Side-chain edits in a minibinder for a bacterial SRPBCC domain-containing protein

The target, an SRPBCC domain-containing protein: MYQIETGIEITASPEHVWSILMDFPAYPQWNPFIRSLSGVAKPGEKLRATIQPEKRRAMTFRPRVLTATDQQELRWLGRLGFPGLFDGQHYFQLAALSNGYTRFTQGEQFSGILVGMFISSMAAATKAGFHAMNQALKNRAEANDHIGHAHDDISKEWY

The starting minibinder, 90 residues long: GFDFNVNAEDDFEFVDPTEEDEADEAEVEAARAAAGTPAGRERAIRLILRRTLKFLYRMSAVLQGNADYNPHKDPEVLARIERIIDELLQ

Backbone model:
Amino acid sequence: MYQIETGIEITASPEHVWSILMDFPAYPQWNPFIRSLSGVAKPGEKLRATIQPEKRRAMTFRPRVLTATDQQELRWLGRLGFPGLFDGQHYFQLAALSNGYTRFTQGEQFSGILVGMFISSMAAATKAGFHAMNQALKNRAEANDHIGHAHDDISKEWY
Amino acid sequence: GFDFNVNAEDDFEFVDPTEEDEADEAEVEAARAAAGTPAGRERAIRLILRRTLKFLYRMSAVLQGNADYNPHKDPEVLARIERIIDELLQ
């Protein structure tokens, strides 16, 4: 099994970050890696996820949701060809920080007998795509909701 | 051994398929329909594996910034795909 995992701290509440992640119709407005996402985020349901790097051919996947726990985790499984050839579990995870902000984790767990052949050629680009999405999520979440809370807290303490 | 369920769901699709992608899909569908015999089943398995490996090479190329990569036009990759299939099926 091979795993790619990235993380970023976001100065917004887990509730706000989650609301952006779960607003699938808005993905084309902000997400540079998952260009669109649709379907029902419930275990057992199928999603439709489209990766489209810049002005190139898109790839679309129809993964099945494994976990959808409010404000904690969205995880799905995609399998190519036959089960056990090339399987990927993609996940979003949120953790509340002690200051009320969010640690966002995004990753993929790869498994299957073909993974060893392809992962070295795909890993760097995949990780870069995750980082680009992480930064875009951070930018969107911080634009609208959270600076006021941190500022207010600091003001109360110092005044 | 590996379990080759020729009716298992496939979790990818092409957005803008080439004529060769469409021909592959048609061959896979015809082979699934004929998979009731041992020869038909083996043909279906080989076609599904070939299509899957072509998609993996395309996905690798797209993630590396070459969205125009076409595995149908790459003789070295096509030969490698056949070797991989032979190894999987022994």

The site combines a hydrophobic surface, including target Leu80, Phe82, Leu85, Phe86, Leu114 and Phe118, with a strand around Thr60 and a basic loop carrying Lys55, Arg56 and Arg57. The binder lays its second helix over the hydrophobic surface and pairs a short strand with the target's. All structures here are computer models, and the effects on binding are predicted from them rather than measured.

What does Leu56Phe do in the binder's second helix?

Prediction: Predicted binding is weaker than in the starting design. Both side chains lie against target Leu80, Phe86, Leu114 and Phe118, but binder Thr52 loses its contact with target Leu80. The larger, flat ring may fit less well than branched leucine.

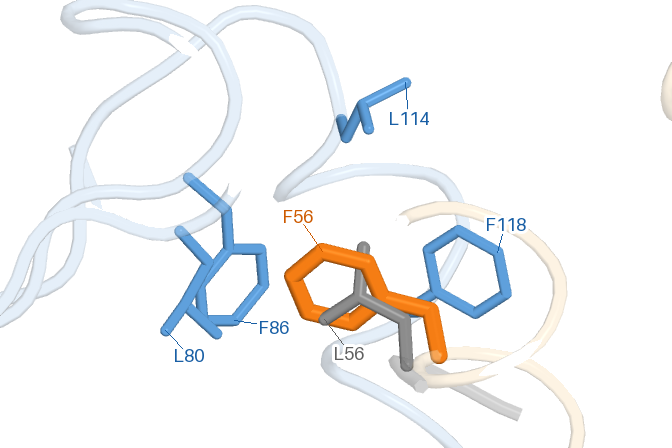
Leu56Phe, with the old side chain gray, the new one orange, and target Leu80, Phe86, Leu114 and Phe118 blue. In every panel, a dashed line is a polar contact in that particular model; the description keeps to bonds found in a majority of the models.

How does Leu53Lys, a turn earlier in that helix, fare?

Prediction: This edit is predicted to diminish binding. Leucine rests on target Leu114 and Phe118, whereas lysine finds no lasting partner and the binder sits differently. A charge is probably costly beside these nonpolar groups.

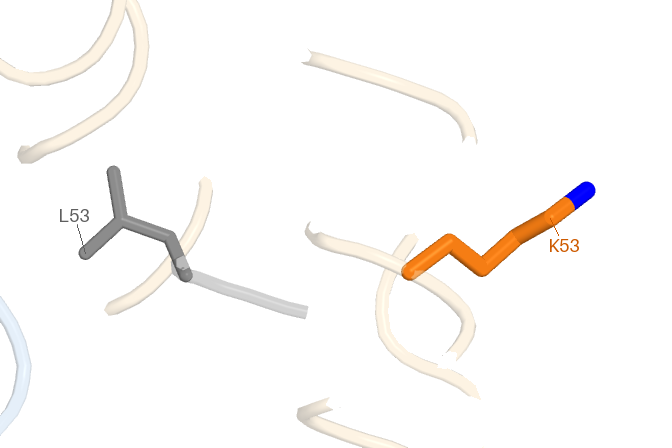
Leu53Lys, with the old binder laid onto the new pose and no target residue near enough to draw.

What about Asn5His in the binder's opening loop?

Prediction: Predicted affinity is essentially unchanged. Either side chain only grazes target Phe82, so there seems little to gain or lose. The starting sequence remains the working design.

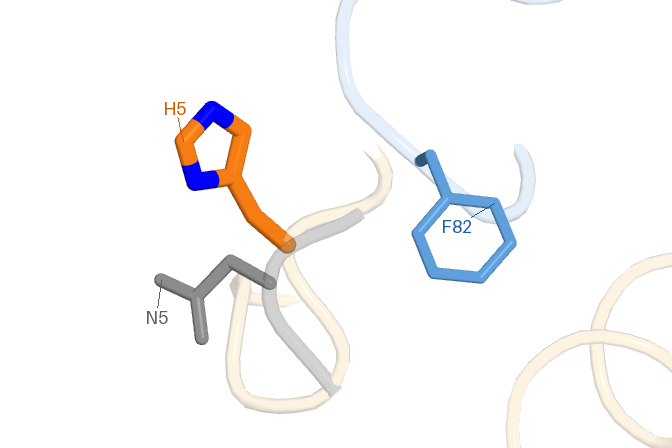
Asn5His beside target Phe82.

What follows from Phe2Ile in the same loop?

Prediction: The mutant is expected to be a stronger binder and becomes the working design. Isoleucine keeps phenylalanine's contacts with target Phe82, Leu85 and Ile113 while giving up Pro83 and Gly84. A compact hydrophobic group may settle more comfortably here, though the contacts alone do not explain the gain.

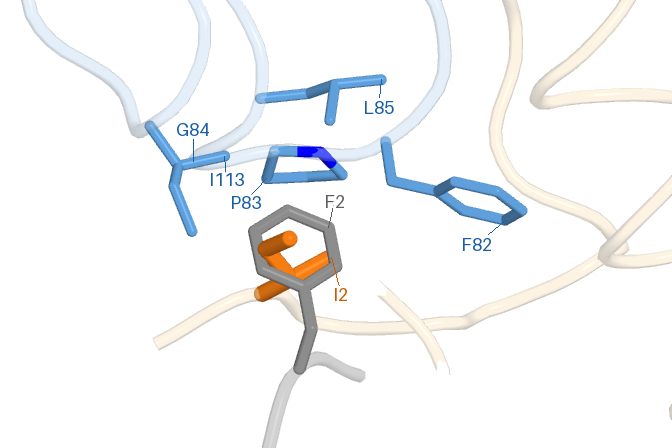
Phe2Ile with target Phe82, Pro83, Gly84, Leu85 and Ile113.

What happens when Ile2Trp is combined with Leu49Trp in the second helix?

Prediction: Predicted affinity falls sharply. Binder Trp2 keeps target Ile113 but loses Phe82 and Leu85, both of which binder Trp49 touches as leucine does. Two bulky rings may be too much for this patch, but the pair does not separate their effects.

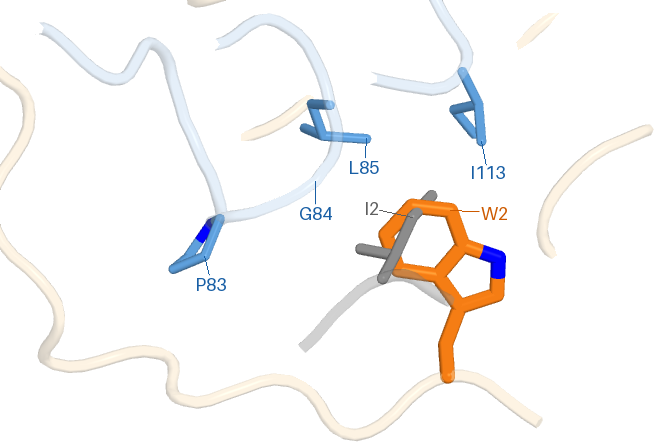
Ile2Trp with target Pro83, Gly84, Leu85 and Ile113, the old binder laid onto the new pose.

How does Leu49Glu compare with the working design?

Prediction: It scores far below it. Leucine's contacts with target Phe82 and Leu85 disappear, glutamate forms no stable replacement, and the binder shifts position. A carboxylate prefers water or a positive partner, and these two side chains offer neither.

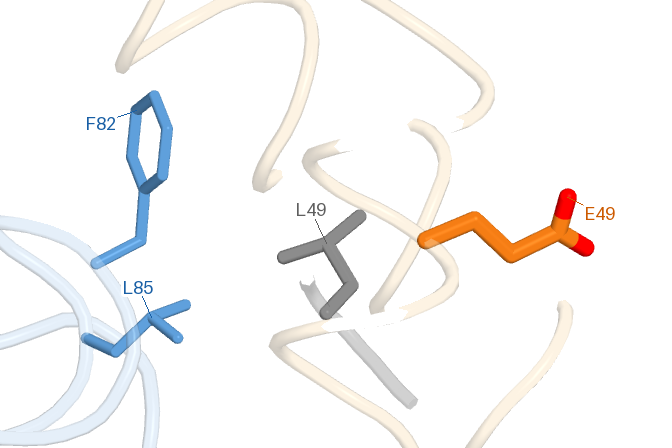
Leu49Glu with target Phe82 and Leu85.

What comes of pairing Gly1Ser at the binder's tip with Ala67Pro, in the loop after the second helix?

Prediction: Predicted binding stays about level, and neither edit is kept. Serine brushes target Pro83 and Gly84, where glycine has no regular contact. Alanine skims target Arg57, and proline adds Lys55 and Arg56, apparently too lightly to matter.

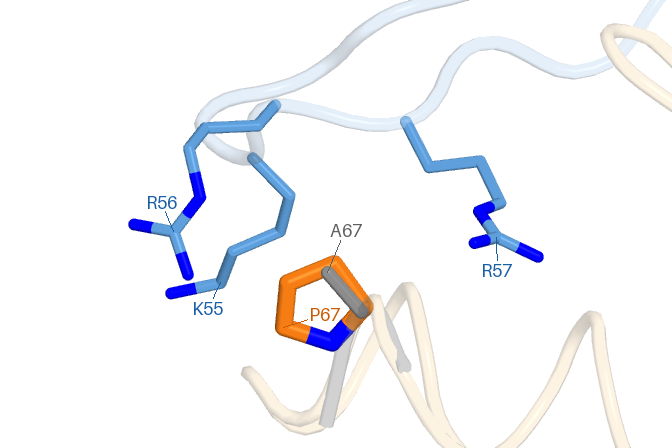
Ala67Pro near target Lys55, Arg56 and Arg57.

What is the effect of Tyr57Phe in the second helix?

Prediction: The mutant scores on a par with the working design, which keeps tyrosine. Both rings lean on target Phe118, suggesting that the hydroxyl contributes little.

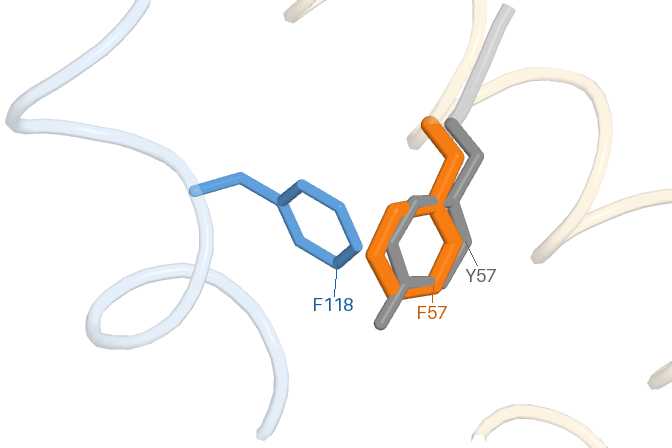
Tyr57Phe beside target Phe118.

What does Leu49Trp do by itself?

Prediction: This mutant is expected to be a much weaker binder. It docks differently, and tryptophan fails to hold leucine's contacts with target Phe82 and Leu85. This edit could therefore account for the double tryptophan result. Taken with glutamate, it suggests that the position needs both nonpolar character and moderate size.

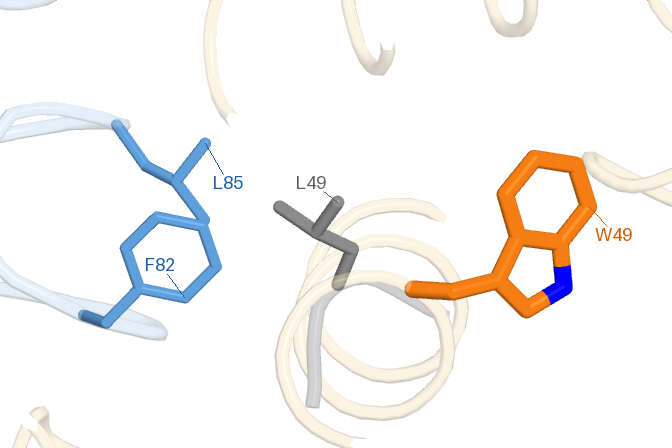
Leu49Trp with target Phe82 and Leu85.

How do Asp11Ile and Val15Leu, flanking the binder's strand, fare together?

Prediction: Predicted affinity holds steady, and the working design stands. Isoleucine gives up aspartate's salt bridge to target Lys46 and hydrogen bonds to Arg79, but retains the backbone bond to Arg62. At binder position 15, contacts move from target Arg57 and Met59 to Ala58 and Thr60. The lost interactions may be dispensable, or the edits may offset each other.

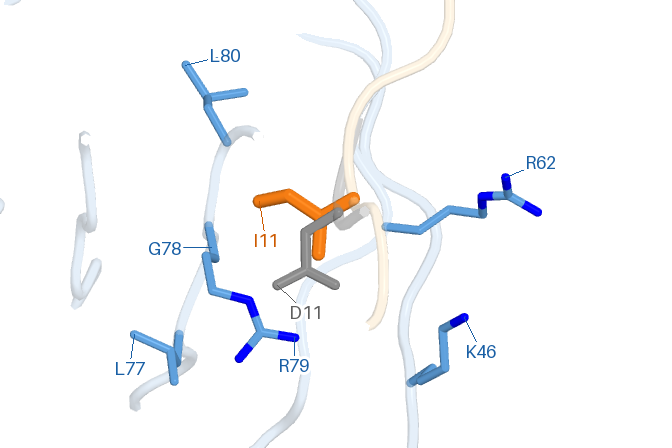
Asp11Ile with target Lys46, Arg62, Leu77, Gly78, Arg79 and Leu80.

What about Ala67Asn, just beyond the second helix?

Prediction: The edit is predicted to boost binding and joins Phe2Ile in the working design. Where alanine hardly reaches target Arg57, asparagine hydrogen-bonds to the backbone of Lys55 and Arg57 and nestles against Arg56 and Arg57. Its amide probably secures this target loop through bonds that neither alanine's nor proline's side chain can make.

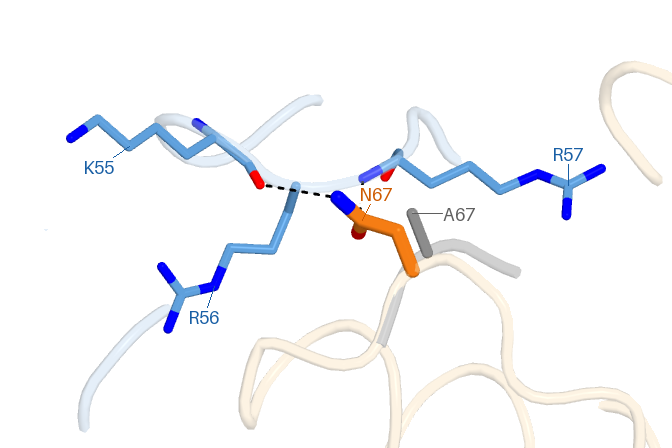
Ala67Asn with target Lys55, Arg56 and Arg57.

What happens with Leu56Phe and Gln64Asn together in the second helix?

Prediction: Predicted binding is much weaker. Phenylalanine keeps leucine's partners, but binder Thr52 and Phe55 lose target Leu80, and binder Ile2 lets go of target Leu85. The shorter Asn64 trades packing against target Ser121 for a hydrogen bond to its backbone. The ring may again disturb its neighbours, though each edit's share is uncertain.

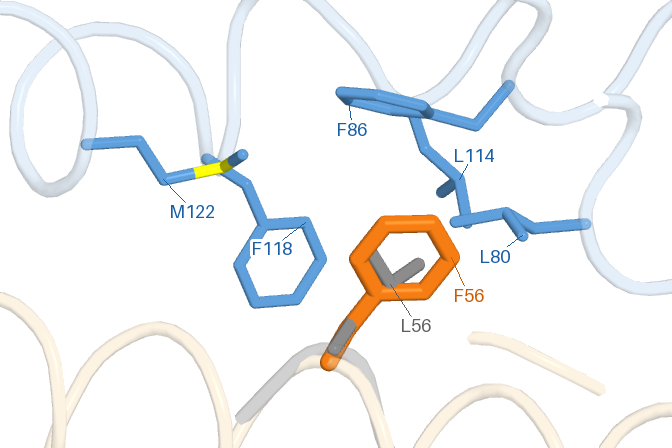
Leu56Phe among target Leu80, Phe86, Leu114, Phe118 and Met122.

How does Asn5Asp in the opening loop compare?

Prediction: No appreciable change in binding is expected, so asparagine stays. Aspartate likewise makes only glancing contact with target Phe82. As with histidine, the position seems too peripheral for the change to count.

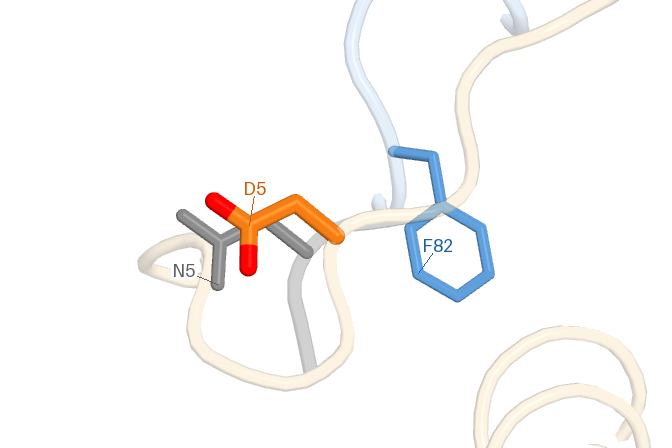
Asn5Asp beside target Phe82.

What follows from Leu56Gly in the second helix?

Prediction: Predicted affinity falls. Glycine leaves target Leu80, Phe86 and Leu114 untouched and scarcely meets Phe118, while binder Phe55 and Met59 lose target Phe61. Removing the side chain likely leaves a cavity and may loosen the helix. With phenylalanine also scoring lower, leucine appears well matched to the space.

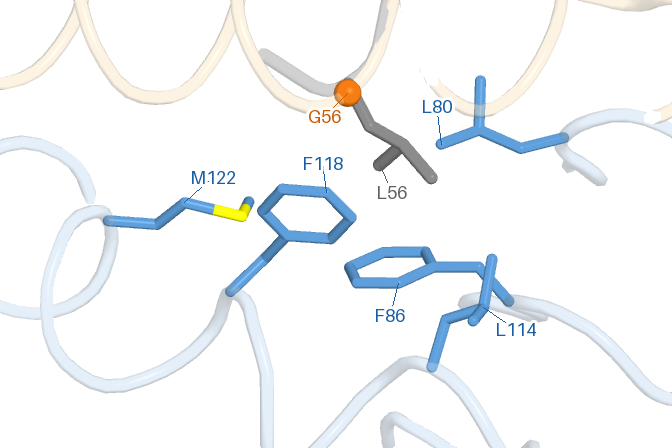
Leu56Gly among target Leu80, Phe86, Leu114, Phe118 and Met122.

What do Asp21Glu and Glu25Ala do in the binder's first helix?

Prediction: Predicted affinity rises, and both edits enter the working design. Neither position has a persistent target contact before or after. Elsewhere, binder Phe14 gains target Arg57 and Met59, and binder Val15 forms a backbone bond with target Ala58, while binder Asp3 and Asp11 lose backbone bonds to target Pro83 and Arg79, respectively. Both replacements generally favor helix formation, so the effect may be indirect, but neither can be credited alone.

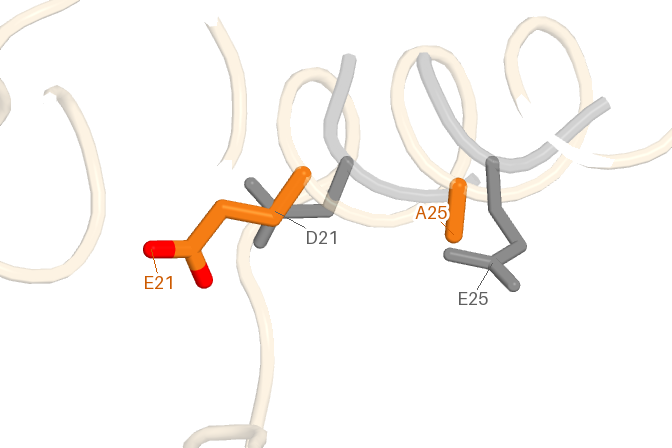
Asp21Glu and Glu25Ala, with no target residue near enough to draw.

What is the effect of Ile84Val in the third helix?

Prediction: The mutant scores about even with the working design and is not kept. Isoleucine sits against target Met117, whereas the shorter valine only skims Leu114 and Met117. Binder Leu53 gains contact with target Phe118, which may compensate.

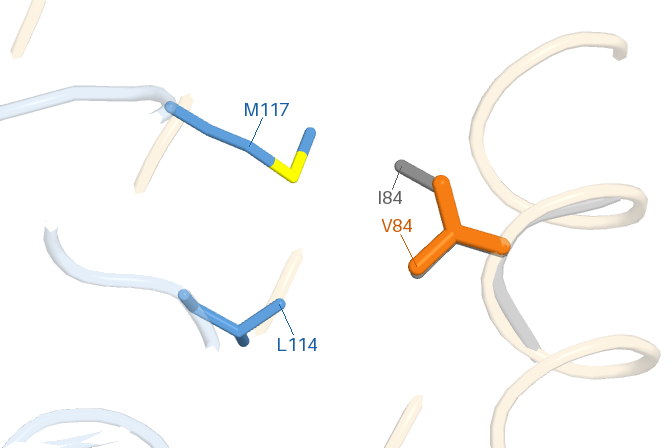
Ile84Val near target Leu114 and Met117.

The best design overall carries Phe2Ile, Asp21Glu, Glu25Ala and Ala67Asn, and is expected to be a far stronger binder than the start, with a confidently modelled interface.

Its sequence: GIDFNVNAEDDFEFVDPTEEEEADAAEVEAARAAAGTPAGRERAIRLILRRTLKFLYRMSAVLQGNNDYNPHKDPEVLARIERIIDELLQ

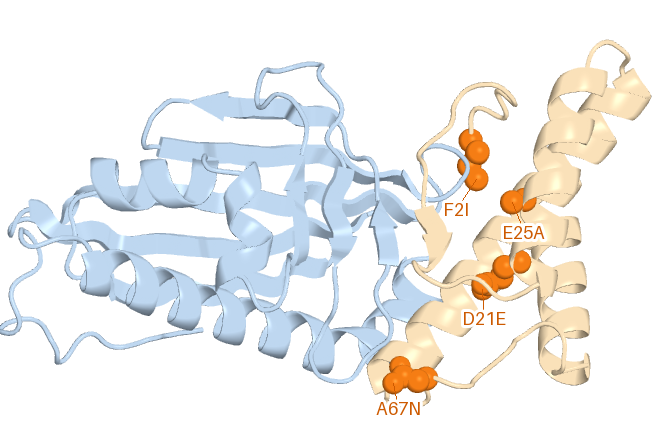
The final complex, with the target pale blue, the binder pale orange, and side chains that differ from the start as orange spheres.

Against this target, the predictions favor medium-sized aliphatic side chains on the hydrophobic surface: binder Leu49 against target Phe82 and Leu85, Leu53 against target Leu114, and Leu56 among target Leu80, Phe86, Leu114 and Phe118. They prefer isoleucine to phenylalanine at binder position 2, and at position 67 an asparagine that can hydrogen-bond to the backbone of the target's basic loop. The favored model also pairs binder Asp11, Glu13 and Val15 with the target's backbone, and carries Glu21 and Ala25 together outside the interface.

The edits tried at binder positions 1, 5, 11, 15, 57 and 84, some only in pairs, make little predicted difference. The predictions argue against glutamate or lysine in place of the leucines at 49 and 53, respectively, against bulky rings at 49 and 56, and against removing the side chain at 56.